Student: A lone phenylalanine sits among the acidic side chains of a mostly helical site on a bacterial DUF433 domain-containing protein. How does a nanobody meet that surface?

The target is: MPIMATATLDWSDCPLVEVIPGKVSGAPLLKNTRLPVEAITGNYDAFREEGLSPDEAIAETLDCYPEAGLDAIKAILSYRAAHQFQAQL

The starting nanobody is: DVQLVESGGGLVQAGGSLGLSCAASGTISNIRLMGWYRQAPGKQREMVATSFRSGLTLYADSAKGRFTISRDNAKNTVYLQMNSLKPEDTAVYYCNYGIIDDYGRLHKYWGQGTQVTVSS

Modelled complex:
Amino acid sequence: MPIMATATLDWSDCPLVEVIPGKVSGAPLLKNTRLPVEAITGNYDAFREEGLSPDEAIAETLDCYPEAGLDAIKAILSYRAAHQFQAQL
Amino acid sequence: DVQLVESGGGLVQAGGSLGLSCAASGTISNIRLMGWYRQAPGKQREMVATSFRSGLTLYADSAKGRFTISRDNAKNTVYLQMNSLKPEDTAVYYCNYGIIDDYGRLHKYWGQGTQVTVSS
Repeated sequence: MPIMATATLDWSDCPLVEVIPGKVSGAPLLKNTRLPVEAITGNYDAFREEGLSPDEAIAETLDCYPEAGLDAIKAILSYRAAHQFQAQL
Repeated sequence: DVQLVESGGGLVQAGGSLGLSCAASGTISNIRLMGWYRQAPGKQREMVATSFRSGLTLYADSAKGRFTISRDNAKNTVYLQMNSLKPEDTAVYYCNYGIIDDYGRLHKYWGQGTQVTVSS
């Protein structure tokens, strides 16, 4: 729903995410990496839009960023799913 | 800078075949998908076939059994073999590459499109 997708998700309660001033322009990052969380969620979404199943899209996302690890990718996606209704008022 | 160059479109009789190709120019790494979309007049652009770096392929229901996607990773080239063509396949066909940038985000790049016309 395009109207509800304009708000930036609040990552402050996600234990896997850090924001460090001056690092990748302050973007929310997977802890101890330079990988923006939005690369994980955005690439997963792009793979889903092509028609991959959730498991296939996770596997393709992990292939892009093996350093992130499967558990972290799943946790980031689960956090977003649990909090996206907060952004959609 | 990525440019996609398509070839192989044209006019063909129903039941006939065409092969499309699309090559990427420039030095390119991190291509994650190569595929084909099409758009008929008055319709939304739709996926026809997509090949992922993992080896997975997807086909639209309308293409299954008739179209075959393949690629040559060394040449950064994707192909679409279209057999048993029907007038309903008439559309502009676009190649599409998904490439990860230096910041980790997937970006889609599109060719200019090539017309495929299937006469009855």

Tutor: All the structures and outcomes here come from computation, not experiment. Numbering runs sequentially along each chain, without an antibody scheme.

That residue is target Phe47. Binder Phe52, in CDR2, rests against it and against target Glu50, Leu52 and Glu60. Binder Arg32 and Lys108 form salt bridges with target Asp63 and Glu50, respectively, while the CDR3 backbone hydrogen-bonds to target Asn43 and Tyr65.

Student: What does Gly104→Asn do in CDR3?

Tutor: The mutant outperforms the starting design in silico. Glycine offers only backbone bonds. Asparagine keeps the one to target Asn43, packs against target Ala39 and Tyr65, and hydrogen-bonds to Tyr65 through its side chain, so a small amide seems to suit this spot. Binder Arg32 also gains contact with target Phe47 and a salt bridge to Glu60. This mutant becomes the parent, on which further substitutions are made.

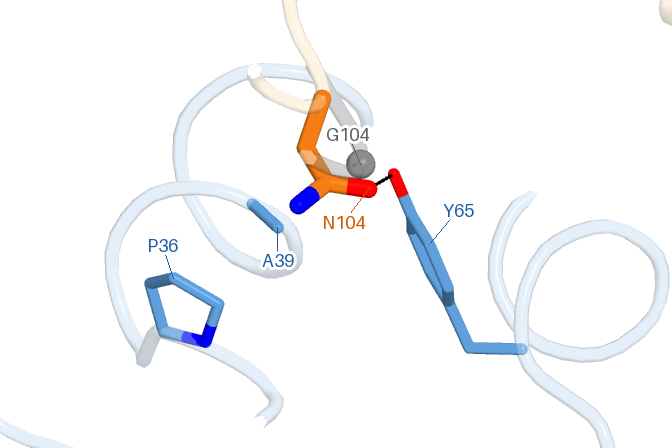
Gly104→Asn, with the old residue in gray, the new one in orange, and target Pro36, Ala39 and Tyr65 in blue. These views use one predicted model apiece and draw its polar contacts as dashes; only those that persist from model to model count as bonds in the text.

Student: And Ser54→Asn in CDR2 with Lys108→Arg in CDR3?

Tutor: Predicted binding is weaker, so the parent stays. Ser54 bonds to target Glu60 through both backbone and side chain, whereas Asn54 loses the backbone bond and the contact with target Asp63. Arg108 keeps the salt bridge to target Glu50 but not lysine's packing. Either substitution could be responsible.

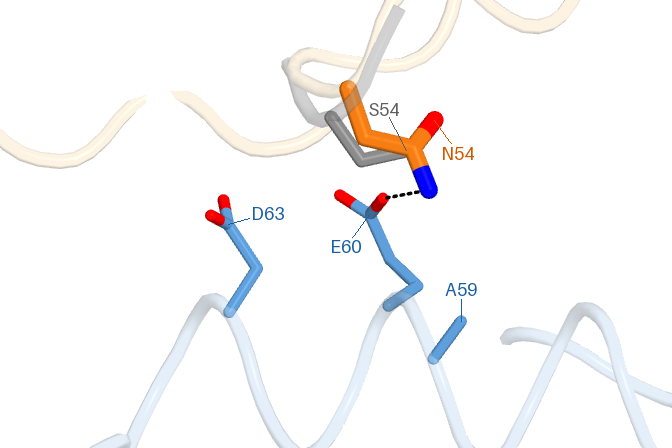
Ser54→Asn beside target Ala59, Glu60 and Asp63.

Student: What about Arg32→Lys in CDR1 with Ile100→Lys in CDR3?

Tutor: This is a far poorer predicted binder, with no reliable placement on the target. In the parent, Arg32 bridges target Glu60 and Asp63, and Ile100 lies against target Cys64. Lysine may replace neither the broad guanidinium group nor the nonpolar contact, but the two effects cannot be separated.

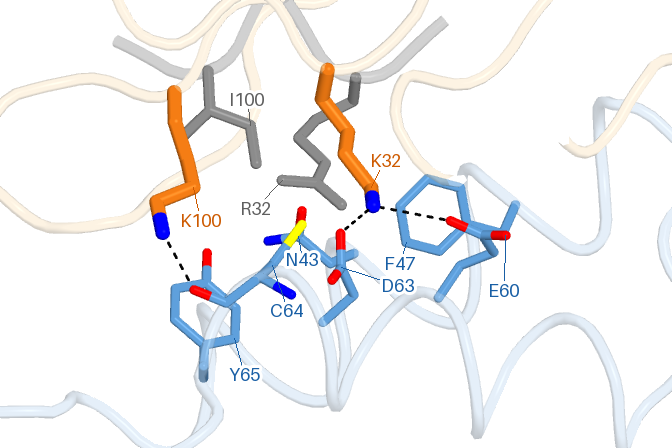
Arg32→Lys and Ile100→Lys with target Asn43, Phe47, Glu60, Asp63, Cys64 and Tyr65.

Student: How does Leu58→Asn in CDR2 fare with Asn104→Gln?

Tutor: The modelled interface deteriorates sharply. Binder position 58 trades packing against target Gly51 and Leu52 for a hydrogen bond to the Glu50 backbone. Gln104 still meets target Tyr65 but loses its side-chain bond there, along with the Ala39 and Asn43 contacts. Lost nonpolar surface and an overlong amide may both contribute.

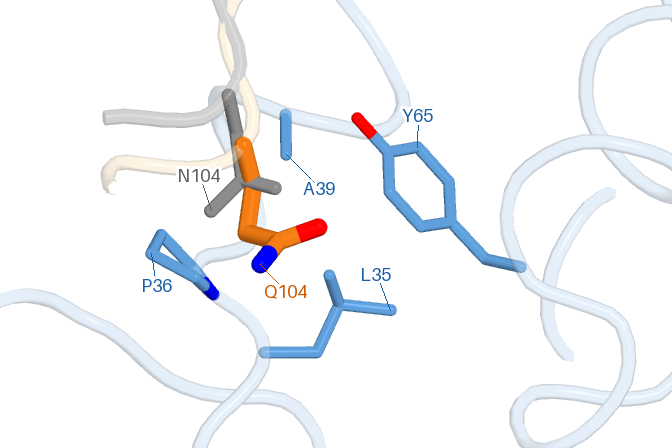
Asn104→Gln near target Leu35, Pro36, Ala39 and Tyr65.

Student: What happens with Phe52→Tyr?

Tutor: It is predicted to destabilize the complex greatly. The ring still touches target Phe47, Leu52 and Glu60 but leaves Glu50, and binder Leu58 loses target Leu52. The added hydroxyl is probably hard to accommodate in this partly nonpolar pocket.

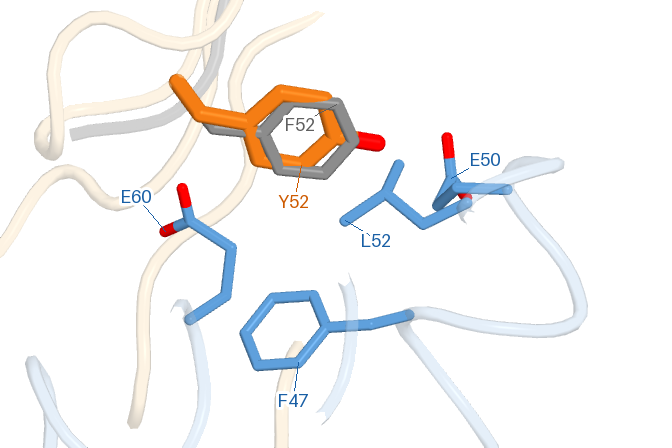
Phe52→Tyr among target Phe47, Glu50, Leu52 and Glu60.

Student: And Thr50→Val with Leu56→Arg, both in CDR2?

Tutor: The pair underperforms in silico. Valine, like threonine, only grazes target Glu50. Arg56 keeps leucine's packing against target Leu52 and Glu56 and adds salt bridges to Glu56 and Glu60. However, binder Arg32 loses target Phe47 and Glu60, which suggests that the arginines compete for one carboxylate.

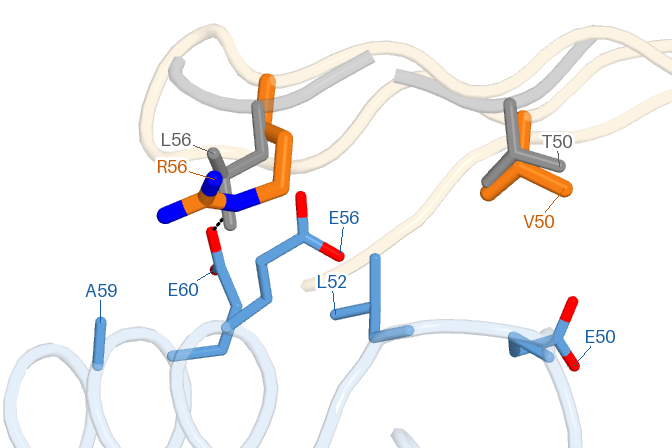
Leu56→Arg and Thr50→Val with target Glu50, Leu52, Glu56, Ala59 and Glu60.

Student: What does Ser54→Arg do?

Tutor: It gives a poorer predicted binder. Arginine lies along target Ala59, Glu60 and Asp63, giving up serine's hydrogen bonds to Glu60 without forming a salt bridge. Binder Arg32 loses its bridge to that glutamate too. In this parent, the added packing apparently does not repay those losses.

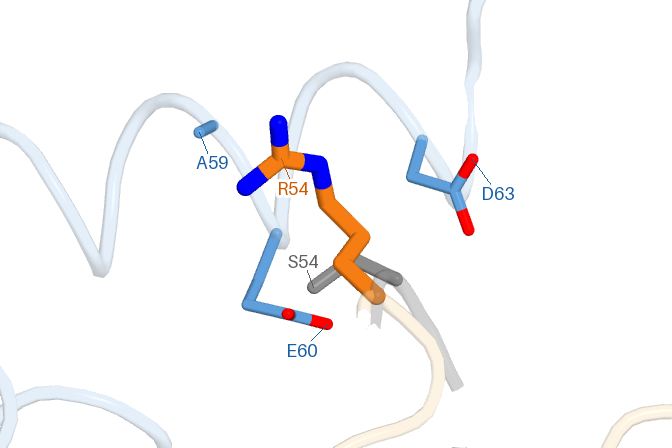
Ser54→Arg beside target Ala59, Glu60 and Asp63.

Student: And Ser54→Tyr?

Tutor: Predicted binding is much weaker. Tyrosine contacts target Ala59, Glu60 and Asp63 and keeps the backbone bond to Glu60, but serine's side-chain bond is gone. A rigid ring may fit badly here, though the contacts do not explain so large a drop.

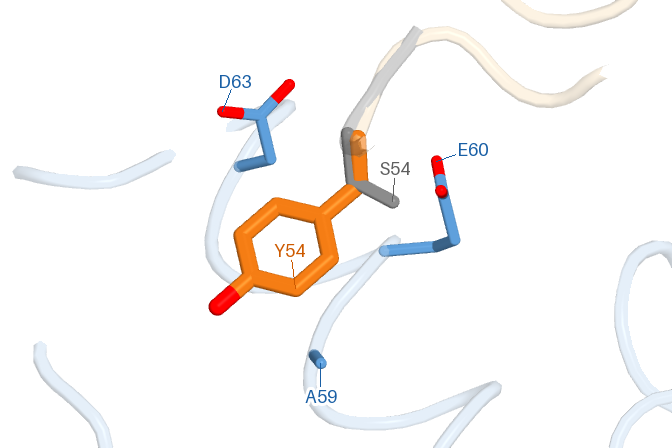
Ser54→Tyr beside target Ala59, Glu60 and Asp63.

Student: How about Leu58→Lys?

Tutor: The modelled interface deteriorates. Lysine keeps target Leu52 and gains a salt bridge to Glu56, but loses Gly51, while binder Ser54 parts from target Asp63. Charged groups must shed water to pair, so the bridge may be worth less than leucine's fit.

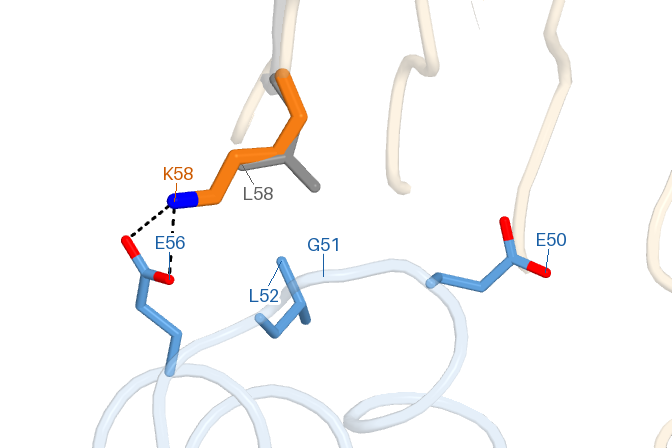
Leu58→Lys near target Glu50, Gly51, Leu52 and Glu56.

Student: What comes of Arg53→Trp in CDR2?

Tutor: It underperforms the parent in silico. The backbone bond from Arg53 to target Glu60 disappears, and tryptophan merely brushes target Asp63. Binder Arg32 also loses target Phe47 and Glu60. Removing a positive charge beside this acidic patch may add to the cost.

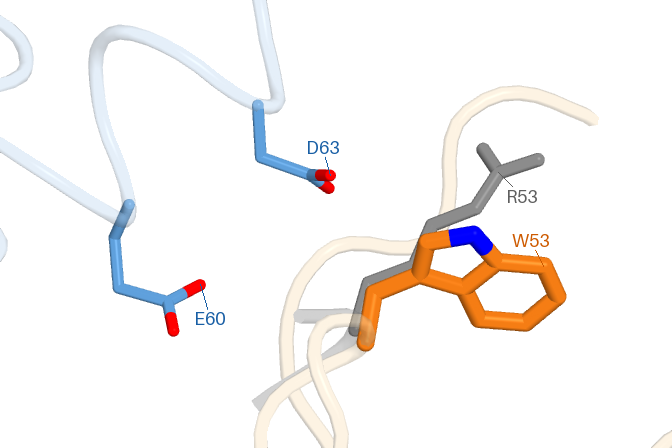
Arg53→Trp with target Glu60 and Asp63.

Student: And Ser54→Asp with Leu106→Val in CDR3?

Tutor: Together they are predicted to destabilize the complex severely. Asp54 replaces the hydrogen bonds to target Glu60 with a nearby negative charge, which probably repels it. Val106 exchanges leucine's contact with target Ala46 for packing against Asn43 and Phe47 and a backbone bond to Asn43. Neither substitution's share is isolated.

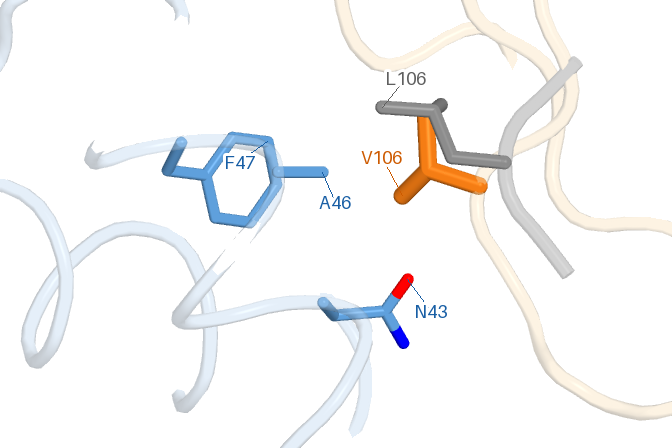
Leu106→Val near target Asn43, Ala46 and Phe47.

Student: What if Phe52→Tyr comes with Leu106→Thr?

Tutor: That mutant is a much poorer predicted binder. No trustworthy bound arrangement emerges, so its contacts are unknown. Both substitutions put hydroxyls where the parent uses nonpolar side chains, against target Phe47 and Ala46 respectively, which is a plausible cause.

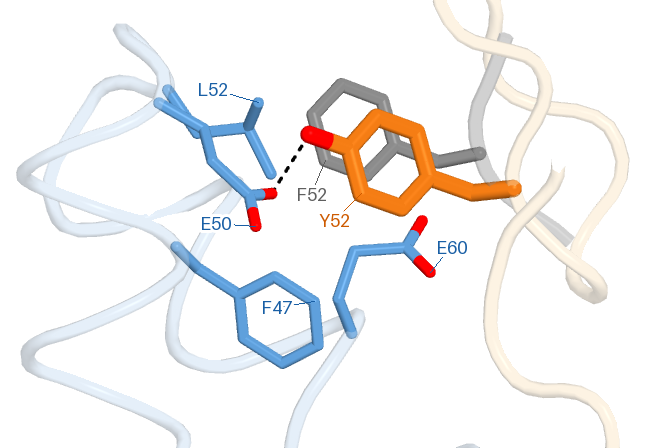
Phe52→Tyr with target Phe47, Glu50, Leu52 and Glu60.

Student: How does Thr50→Tyr turn out?

Tutor: It underperforms by a wide margin in silico. Tyrosine packs against target Glu50, which threonine scarcely reaches, but binder Phe52 loses that same glutamate and binder Leu106 loses target Ala46. The large ring seems to displace more useful contacts.

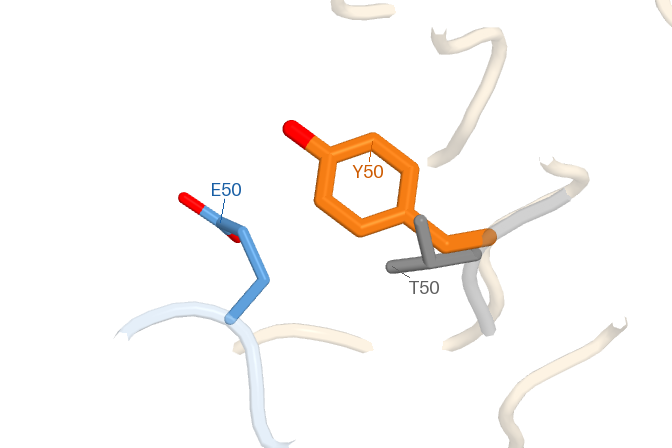
Thr50→Tyr beside target Glu50.

Student: And Arg105→Leu in CDR3?

Tutor: Predicted binding weakens. Arginine only skims target Asn43, whereas leucine packs against target Glu38. Meanwhile binder Asn104 loses target Ala39, and binder Arg32 loses its bridge to target Glu60. Those shifts, or the lost positive charge, may outweigh the new contact.

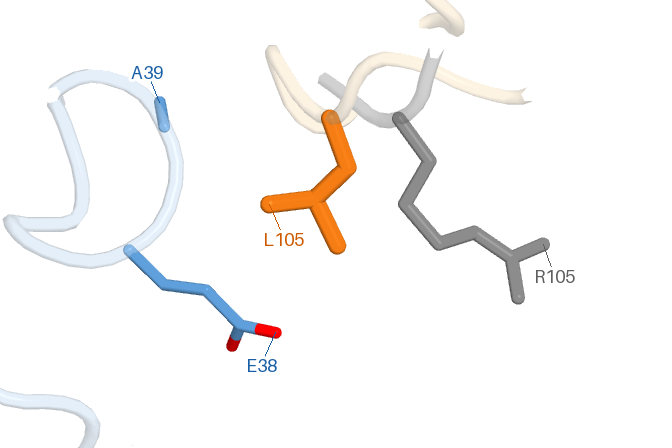
Arg105→Leu near target Glu38 and Ala39.

Student: What about Ile100→Tyr with Asn104→Tyr?

Tutor: The modelled interface deteriorates markedly. Tyr100 keeps target Cys64 and adds a hydrogen bond to Asn43, but Tyr104 loses target Ala39 and the side-chain bond to Tyr65. Binder Arg32 and Leu106 shed contacts as well. Two new rings may crowd the loop.

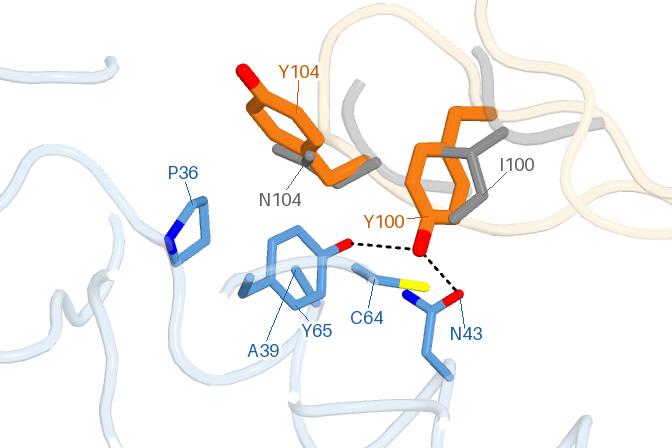
Asn104→Tyr and Ile100→Tyr with target Pro36, Ala39, Asn43, Cys64 and Tyr65.

Student: And Ser54→Arg with Leu106→Phe?

Tutor: This is a better predicted binder, and it becomes the parent. Arg54 lacks serine's side-chain bond but spreads over target Ala59, Glu60 and Asp63, this time keeping the backbone bond to Glu60. Phe106 rests on target Ala46, as leucine does. Binder Ile100 gains target Asn43, while framework Tyr37 of the binder loses its bond to target Glu50.

Since Ser54→Arg alone underperforms, Phe106 makes the difference when Arg54 is present, perhaps by covering the small alanine more fully. Whether it would help beside Ser54 is unknown.

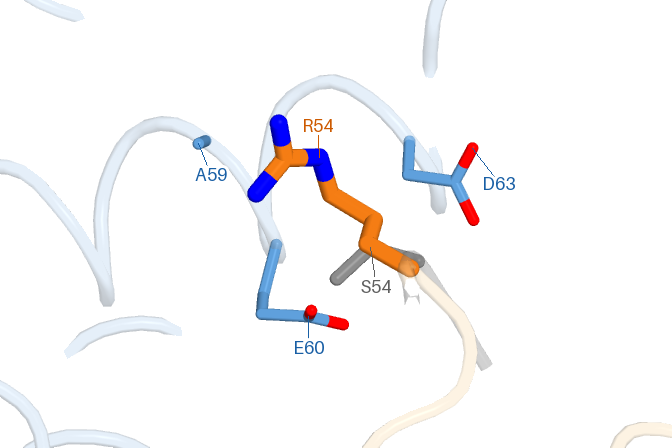
Ser54→Arg with target Ala59, Glu60 and Asp63.

Student: What does Phe52→Tyr do in this parent?

Tutor: It is predicted to destabilize the complex, so phenylalanine stays. The ring again loses target Glu50, and binder Leu58 loses target Gly51. Binder Arg54 swaps its backbone bond to target Glu60 for a salt bridge. The hydroxyl appears unwelcome in both backgrounds.

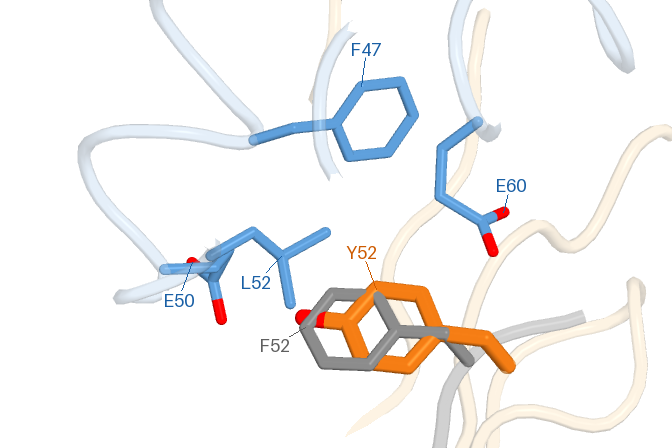
Phe52→Tyr amid target Phe47, Glu50, Leu52 and Glu60.

Student: How about Ile99→Val with Arg105→Lys, both in CDR3?

Tutor: Predicted binding is essentially unchanged, and the parent is kept. Neither side chain at binder position 99 makes a lasting target contact, and lysine, like arginine, hardly reaches target Asn43. Conservative substitutions at the periphery seem to be tolerated.

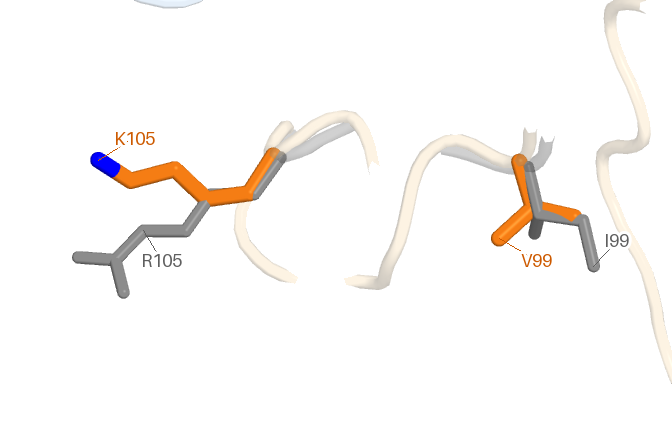
Arg105→Lys and Ile99→Val, with no target residue near enough to draw.

Student: Which design comes out best overall?

Tutor: The one carrying Gly104→Asn, Ser54→Arg and Leu106→Phe. It far outperforms the starting nanobody in silico, and its interface is predicted with confidence.

Its sequence is: DVQLVESGGGLVQAGGSLGLSCAASGTISNIRLMGWYRQAPGKQREMVATSFRRGLTLYADSAKGRFTISRDNAKNTVYLQMNSLKPEDTAVYYCNYGIIDDYNRFHKYWGQGTQVTVSS

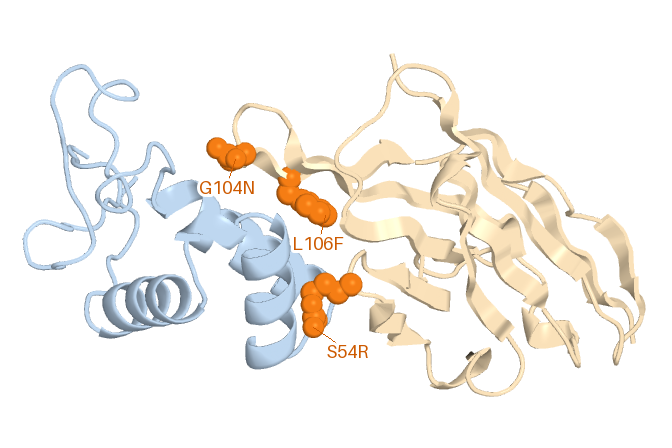
The whole final complex, with the target pale blue, the binder pale orange, and side chains that differ from the start as orange spheres.

Student: So what does this target want from a binder?

Tutor: The predictions favor a nonpolar center with well-placed polar groups around it. Binder Phe52 sits against target Phe47 and Leu52, with binder Leu56 and Leu58 alongside and Ile100 on target Cys64. Binder Arg32 and Lys108 supply positive partners for target Asp63 and Glu50. Position 104 favors a compact amide that reaches target Ala39 and Tyr65. Phenylalanine at 106 covers target Ala46, and arginine at 54 comes out ahead only in its company.

The predictions disfavor tyrosine at binder positions 50, 52 and 54, lysine at 58, tryptophan at 53, leucine at 105 and, less certainly, a negative charge beside target Glu60. Although the site is acidic, an extra salt bridge does not ensure stronger predicted binding: several mutants gain one, lose existing packing or hydrogen bonds, and underperform.